# Substitutions in a nanobody designed against an Achromobacter ClbS/DfsB protein

The target was a ClbS/DfsB family four-helix bundle protein from Achromobacter.

Target sequence: MKLPASRQELLHNICNRHRQFRIEAATIRASLYRKTAEVGHAHRLRIDAATVLIDVMLWNTMILQLAAAGTRGAGAPYYSREAILDRVGRLTHPFRRNFTGSTLHNLHELTRLGQERVVGCVARHSDAALFAPSGERAETLGGQLQIFTGVAYANALSKLRAWKQAV

Starting nanobody, numbered sequentially along the chain: QVQLVETGGGLVQPGGSLRLSCAASGFDLEDNDMGWARQVPGKGLEWVSRIDLGGSTTYQDSVKGRFTISRDNAKSTVYLQMNSLKPEDTAVYYCAKPDIFFDYGKPLWGQGTQVTVSS

Co-folded model of the target and the binder:
């Protein structure tokens, strides 16, 4: 997947991937959404549909927090893949625990709200703010946003499809 | 299933060159950062090089200028060109896929390929 060259391309990718994910998520059966299954494409990951939705919310929340922190300082913000992955590793289990009792309806609403916040965040940034390189690594906020939204939605879609085949 | 398979290791004299290949399957290579790590005898696992989605590369200081990471998305293959090899480069080299989405709890690794630099 090519990195986006503009805010418009980033928004298109995010919204298109989210729509595909939402179409797949719309057919999660309420009687089964907490039933775990092994999804073979992720090296024998055992997961339920609720956790797939919770992880999407985690990814949206984390990248929104990073984007907000990056706009507060003087000078160009810095962020790295390593720092993001470390934060994710610390947050995943607590985040899943916090939402483990959520109804399927609430999980759908929370993922919808997370996407709305992501779109609003992207729309409020200039192309320069999104695509200026950070230090020597050439990582950009726009690139990280695409990974933790559009690519994350595609990952979640694949997990839901595998889960549906297994339950 | 997601798989990484390394090839191209072997025995080489100091100053020689090798090219490692990592065949990736079960995911879109172009949607991922990729990297190389190595297990040096008597030391832990250490990162060697990384290539991100945009093609930016980073290297451990001890290999800068000698090693080059690249990828061919059409062939689903990541490469590590190793030039001016030194005995201290002797290690098992692993291709790595970062665990961005917490699917495994750590990067996915291949089986490794042995590189031995000796007279």
């Amino acid at each position: 997947m090519k990195l986006p060259a503009s805010r418009q391309e980033l928004l298109h990718n995010i919204c298109n991937r989210h729509r595909q994910f939402r179409i797949e998520a719309a057919t999660i059966r309420a009687s089964l959404y907490r039933k775990t299954a092994e999804v073979g494409h992720a090296h024998r990951l055992r997961i339920d549909a609720a956790t797939v939705l919770i992880d999407v919310m985690l990814w949206n929340t984390m990248i929104l927090q990073l984007a907000a922190a990056g706009t507060r300082g003087a000078g160009a913000p810095y962020y790295s893949r390593e720092a993001i992955l470390d934060r994710v590793g610390r947050l995943t289990h607590p985040f899943r625990r916090n939402f483990t009792g959520s109804t399927l309806h609430n999980l759908h609403e929370l993922t919808r709200l997370g996407q709305e916040r992501v779109v609003g965040c992207v729309a409020r940034h200039s192309d320069a703010a999104l695509f200026a390189p950070s230090g020597e690594r050439a990582e950009t906020l726009g690139g990280q946003l695409q990974i933790f939204t559009g690519v994350a939605y595609a990952n979640a879609l694949s997990k839901l499809r595998a889960w549906k085949q297994a339950v | 299933q997601v798989q990484l398979v390394e090839t191209g290791g072997g025995l080489v004299q100091p100053g020689g060159s090798l090219r490692l290949s990592c065949a990736a399957s079960g995911f879109d290579l172009e949607d991922n950062d990729m990297g190389w790590a190595r297990q040096v005898p008597g030391k832990g696992l250490e990162w060697v090089s990384r290539i991100d989605l945009g093609g930016s590369t980073t290297y451990q200081d001890s290999v800068k200028g000698r090693f080059t990471i690249s990828r061919d998305n059409a062939k689903s293959t990541v490469y590590l060109q190793m030039n001016s090899l030194k005995p201290e480069d002797t290690a098992v080299y692993y291709c790595a896929k970062p665990d961005i989405f917490f699917d495994y709890g750590k990067p996915l690794w291949g089986q490794g390929t042995q590189v031995t630099v000796s007279s």

All structures and binding effects here were computed predictions, not measurements.

## Step 1: D52E

D52 sat in CDR2, with no contacts to assign because the starting nanobody could not be placed reliably. Owing to D52E, the modelled complex strengthened, and this variant became the parent sequence. E52 formed a salt bridge with target R137, despite the like charge of target E139 nearby. The extra methylene probably brought the carboxylate within reach.

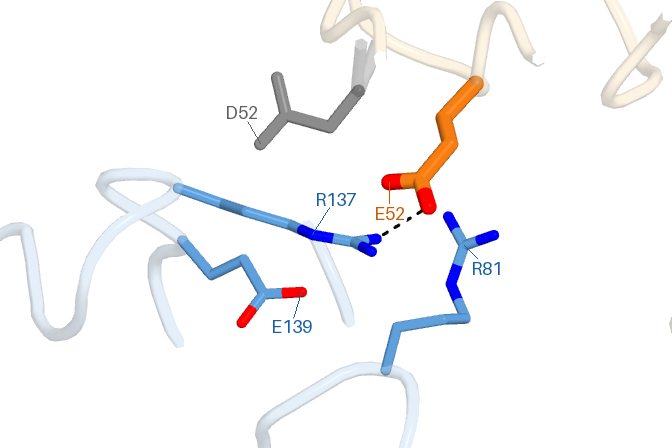
D52E, with the old side chain in gray, the new one in orange, and target R81, R137 and E139 in blue. Only one of the repeated predictions is pictured each time, with dashes for its possible hydrogen bonds; some don't hold up in repeat predictions, and the text doesn't count them.

## Step 2: D31S

In CDR1, D31 paired with target R17 and lay against target V151. The prediction for D31S was that it hurt binding badly, so D31 stayed. The variant had no dependable binding mode. Perhaps serine gave up the charge without offering enough packing in return.

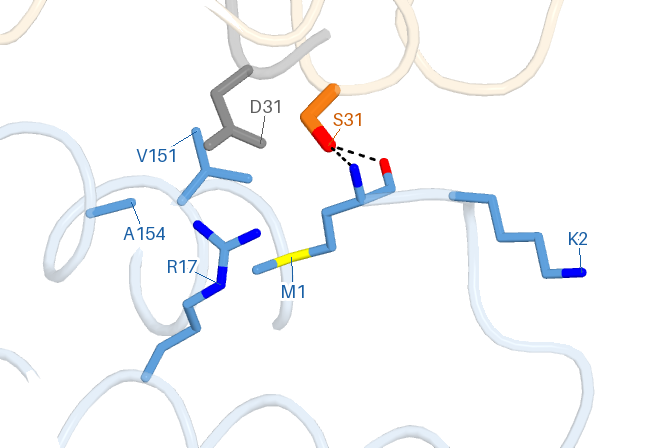
D31S beside target R17, V151 and A154.

## Step 3: L53I/Y104R

L53 in CDR2 touched target I147 and V151, while Y104 in CDR3 rested on target H43 and L45. Predicted binding strength for L53I/Y104R was far higher than for the parent sequence, and both substitutions were kept.

The nanobody shifted position. I53 still touched target V151, and R104 formed a salt bridge with target D86 while packing against target L85 and hydrogen-bonding to its backbone. Binder D99 also paired with target K159. Arginine plausibly suited this patch, where an acid adjoins a leucine, but neither substitution was tested alone.

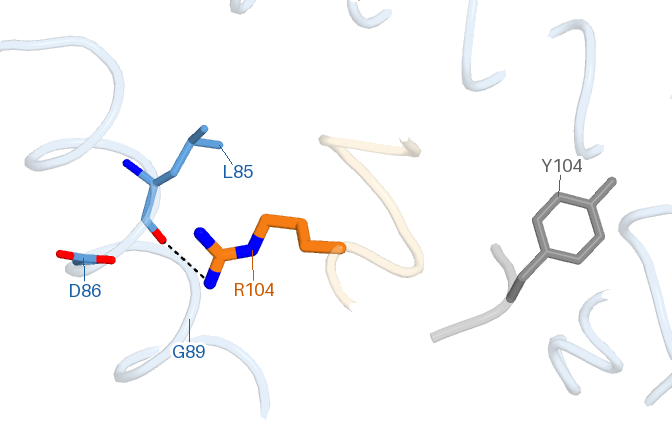
Y104R near target L85, D86 and G89, with the old binder overlaid on the new pose.

## Step 4: G54L

G54 in CDR2 only grazed target L3. Next to the parent sequence, G54L was predicted to bind better, and it was carried forward. Leucine nestled against target M1, G143 and I147, probably covering nonpolar surface that glycine had left open. Binder I53 gained a backbone hydrogen bond with target M1, while binder E30 traded its bond to M1 for a salt bridge with target R17.

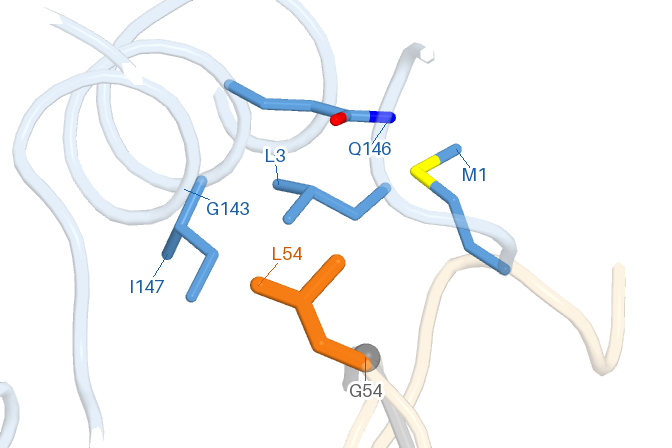
G54L among target M1, L3, G143 and I147.

## Step 5: E52D/K97L

Binder E52 now bridged target R81 and R137, and K97 in CDR3 touched target H41. The E52D/K97L variant bound far worse in the prediction and was dropped. No reliable complex emerged, so contacts could not explain the loss or assign it to either substitution.

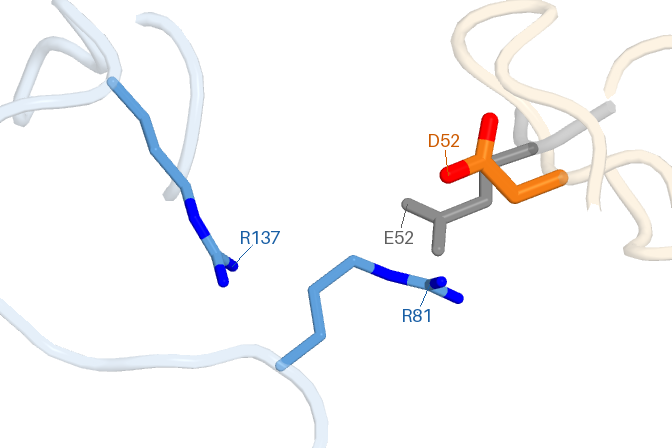
E52D beside target R81 and R137.

## Step 6: F102I

F102 in CDR3 sat among target L45, I47, V52, D55, W59, A156 and K159. The F102I variant's affinity was estimated to be lower than that of the parent sequence, so F102 remained. Isoleucine kept target D55 and W59 and reached T92, but left the rest of the pocket. The broad aromatic ring likely filled this largely hydrophobic site better.

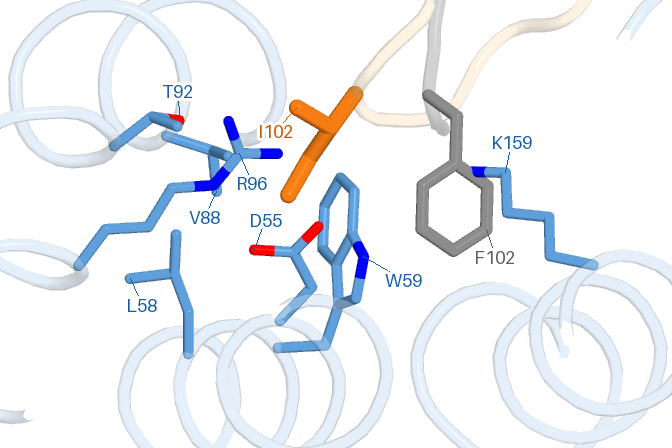
F102I with target D55, W59, T92 and K159.

## Step 7: D31Y/E52D

Binder D31 paired with target R17, touched A154 and made a backbone hydrogen bond to N155. Binder E52 held target R81 and R137. With D31Y/E52D, the computed complex weakened greatly, and neither substitution was kept.

In a shifted pose, Y31 spread over target M1, G150, V151 and A154 and hydrogen-bonded to R17, while D52 paired only with target R81. Binder E30 also lost its salt bridge to target R17. The added packing apparently failed to offset the disrupted charge pairing, though the blame could not be divided.

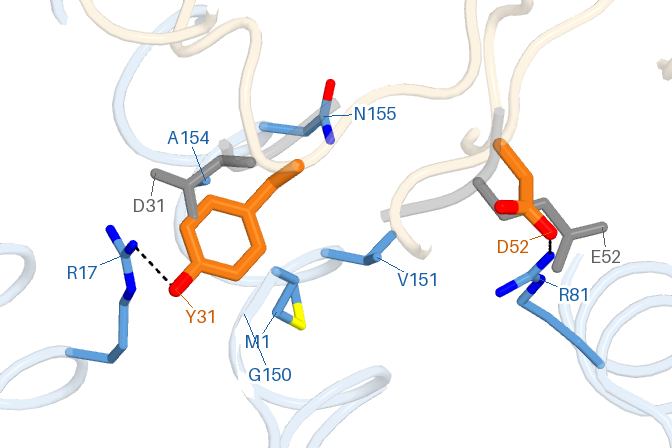
D31Y/E52D with target M1, R17, R81, V151 and A154.

## Step 8: F101Y/D103L

In CDR3, F101 was surrounded by target W59, I147, F148, V151, A152 and N155, and D103 hydrogen-bonded to target H43. In the model, F101Y/D103L seemed to hurt binding severely, and the parent sequence stood. The variant could not be placed with confidence. Burying a hydroxyl in a greasy pocket may have been costly, as may losing the polar partner of H43.

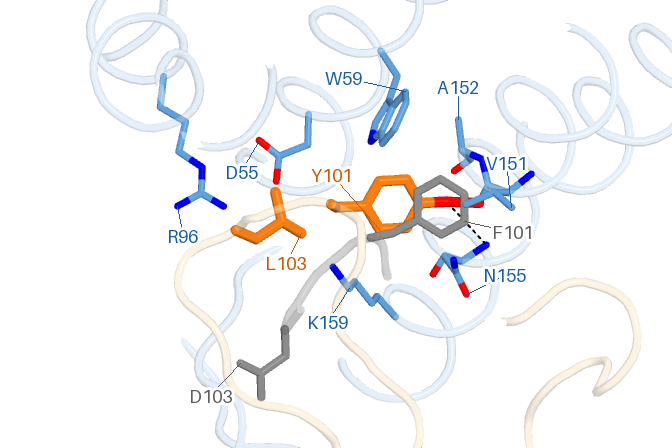
F101Y/D103L with target D55, W59, V151, A152 and N155.

## Step 9: D103H

Binder D103 leaned on target H43 as well as hydrogen-bonding to it. Computed binding strength for D103H was lower than for the parent sequence, so it was set aside. The new histidine touched target G89 instead, and neighbouring binder F102 lost target I47 and V52. Aspartate may have helped to keep the loop seated.

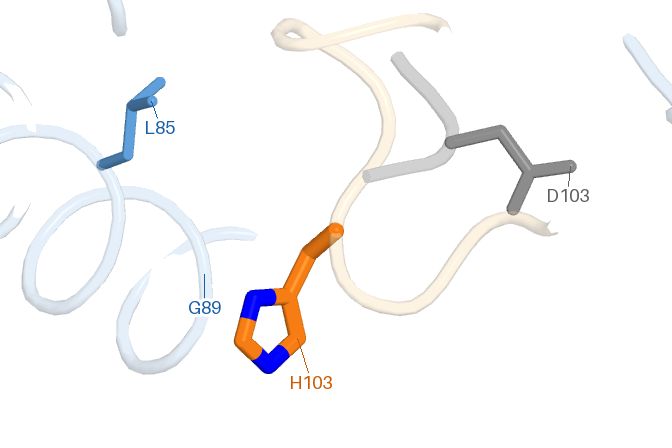
D103H near target L85 and G89, with the old binder overlaid on the new pose.

## Step 10: E30I/R104N

E30 in CDR1 paired with target R17, and R104 in CDR3 paired with target D86 while lying along L85. Compared with the parent sequence, E30I/R104N was expected to bind far worse and was discarded. I30 touched target M1, and N104 found no lasting partner. Removing salt bridges from both loops was the likely cause, with each one's share unknown.

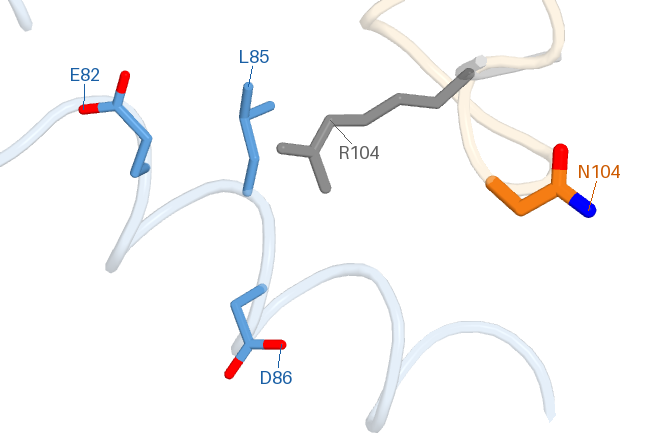
R104N beside target E82, L85 and D86.

## Step 11: N32Y/P98I

N32 in CDR1 just brushed target N155, and P98 in CDR3 made no consistent contact. The N32Y/P98I variant was predicted to bind better and became the parent sequence. Y32 packed against target N155, I98 still lacked a steady partner, and some packing elsewhere was lost. The new ring or a change in loop shape without proline could have helped, but the contacts did not settle which.

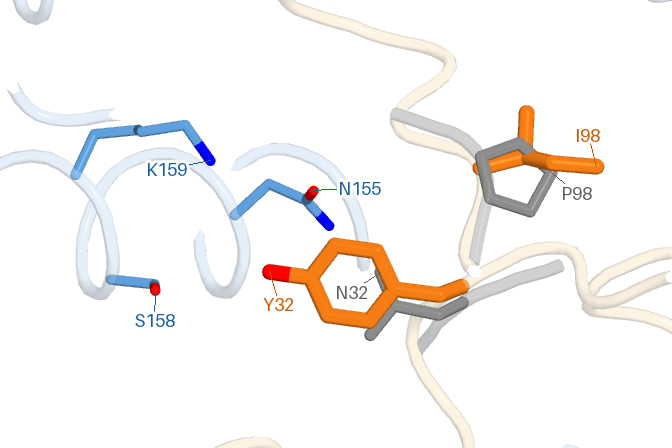
N32Y/P98I near target N155, S158 and K159.

## Step 12: T58W/I100D

T58 in CDR2 skimmed target R137, while I100 in CDR3 lay against target R81 and L85. The T58W/I100D variant's affinity was estimated to be far below that of the parent sequence, and both substitutions were rejected.

W58 made no stable contact. D100 formed a salt bridge with target R81 and still touched L85, but binder D31 and Y32 lost their hold on target N155. Desolvating a carboxylate beside leucine may have cost more than the bridge returned, although the tryptophan could also have contributed.

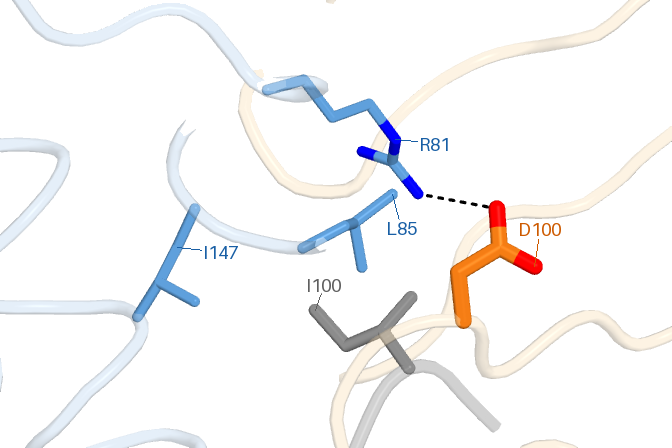
I100D among target R81, L85 and I147.

## Step 13: D31I

Binder D31 still had its salt bridge to target R17 and its backbone hydrogen bond to target N155. With D31I, the modelled complex held about as well as before, and the parent sequence was unchanged. I31 packed against target V151, A154 and N155. Nonpolar contact apparently made up for the lost polar bonds, so the charge here was not essential.

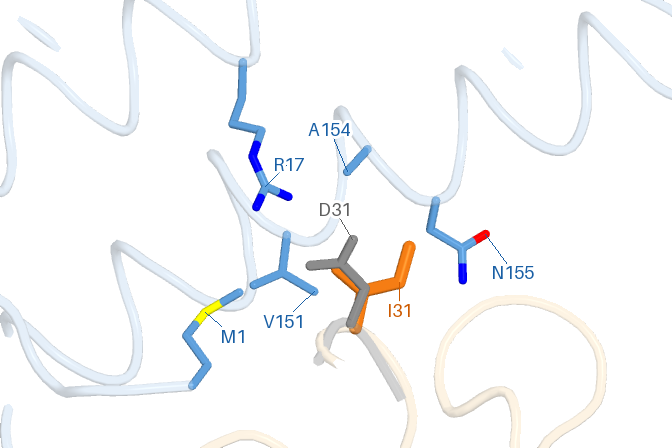
D31I with target R17, V151, A154 and N155.

## Step 14: E52D/I53L

In CDR2, E52 bridged target R81 and R137, and I53 touched target M1 and V151. By prediction, E52D/I53L hurt binding, and it was not kept. L53 preserved the isoleucine's contacts and added target I147, whereas D52 scarcely reached target R81. That pointed toward the shorter acid without clearing the leucine.

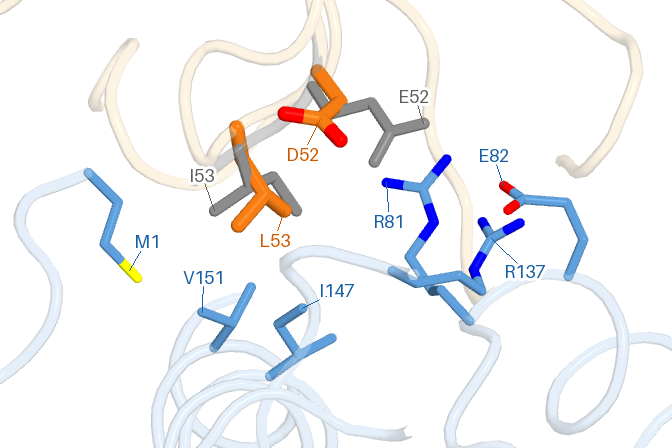
E52D/I53L with target M1, R81, R137, I147 and V151.

## Step 15: E52D

Binder E52 reached target R81 and R137 while sitting close to target E82 and E139. Predicted binding strength for E52D alone was lower than for the parent sequence, so glutamate stayed. Aspartate lost the salt bridges and made only glancing contact with target R81. Together with step 1, this suggested that side-chain length mattered even with the charge unchanged.

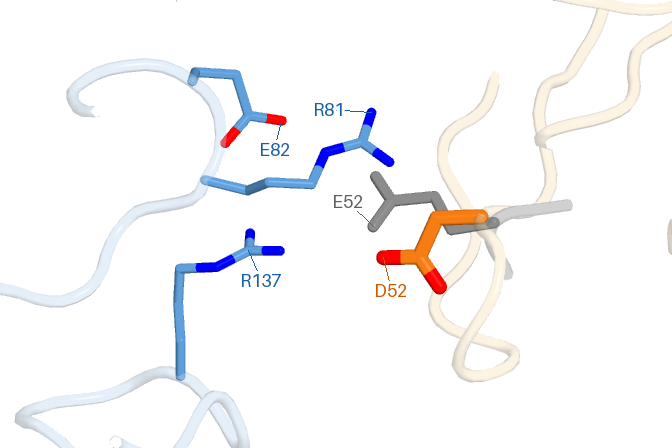
E52D beside target R81, E82 and R137.

## Step 16: I100T

In CDR3, I100 rested on target R81 and L85. Next to the parent sequence, I100T was modelled as binding worse, and it was dropped. Threonine kept only target L85, and binder E52 lost its salt bridge to target R81. Isoleucine's bulk may have held that arginine where the glutamate could reach it.

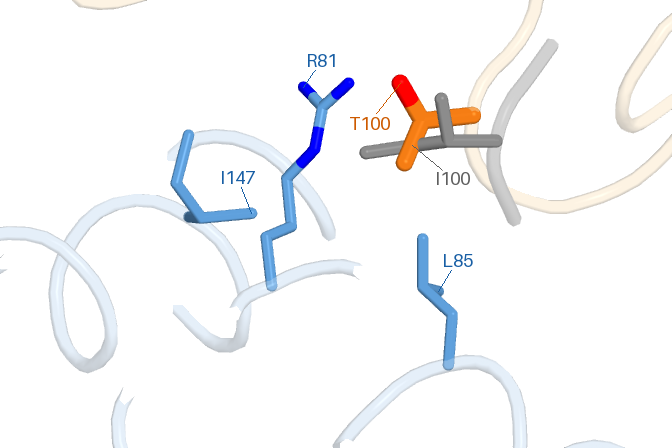
I100T among target R81, L85 and I147.

## The best design and what the predictions favored

The best design came from step 11 and carried N32Y/D52E/L53I/G54L/P98I/Y104R. It was predicted to bind far better than the start, with a confidently modelled interface.

Final sequence: QVQLVETGGGLVQPGGSLRLSCAASGFDLEDYDMGWARQVPGKGLEWVSRIEILGSTTYQDSVKGRFTISRDNAKSTVYLQMNSLKPEDTAVYYCAKIDIFFDRGKPLWGQGTQVTVSS

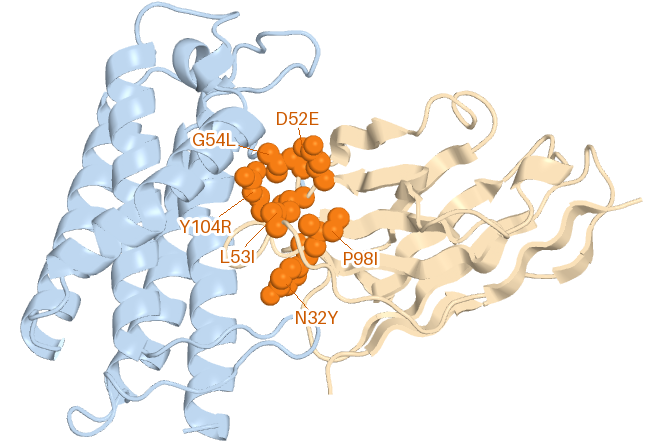
The final complex, with the target in pale blue, the binder in pale orange, and side chains that differ from the start as orange spheres.

The predictions favored a hydrophobic CDR3 core, with binder F101 and F102 around target W59 and binder I100 against target R81 and L85. Beside it, aliphatic side chains at binder positions 53 and 54 covered target M1, I147 and V151. Binder Y32 added packing on target N155, though it was only tested together with I98.

Around that core, they favored complementary charges with enough reach. The clearest case was binder E52 against target R81 and R137. Binder R104 faced target E82 and D86, binder D33 and D99 paired with target R81 and K159 respectively, and binder E30 and D31 met target R17. Position 31 accepted isoleucine about as well as aspartate.

The single substitutions argued against serine at binder position 31, a shorter acid at 52, a smaller polar residue at 100, isoleucine in place of the ring at 102, and histidine at 103. Evidence from paired substitutions, and so less certain, also warned against a hydroxyl on the ring at 101, a charge at 100, and removing the charges at 30 and 104.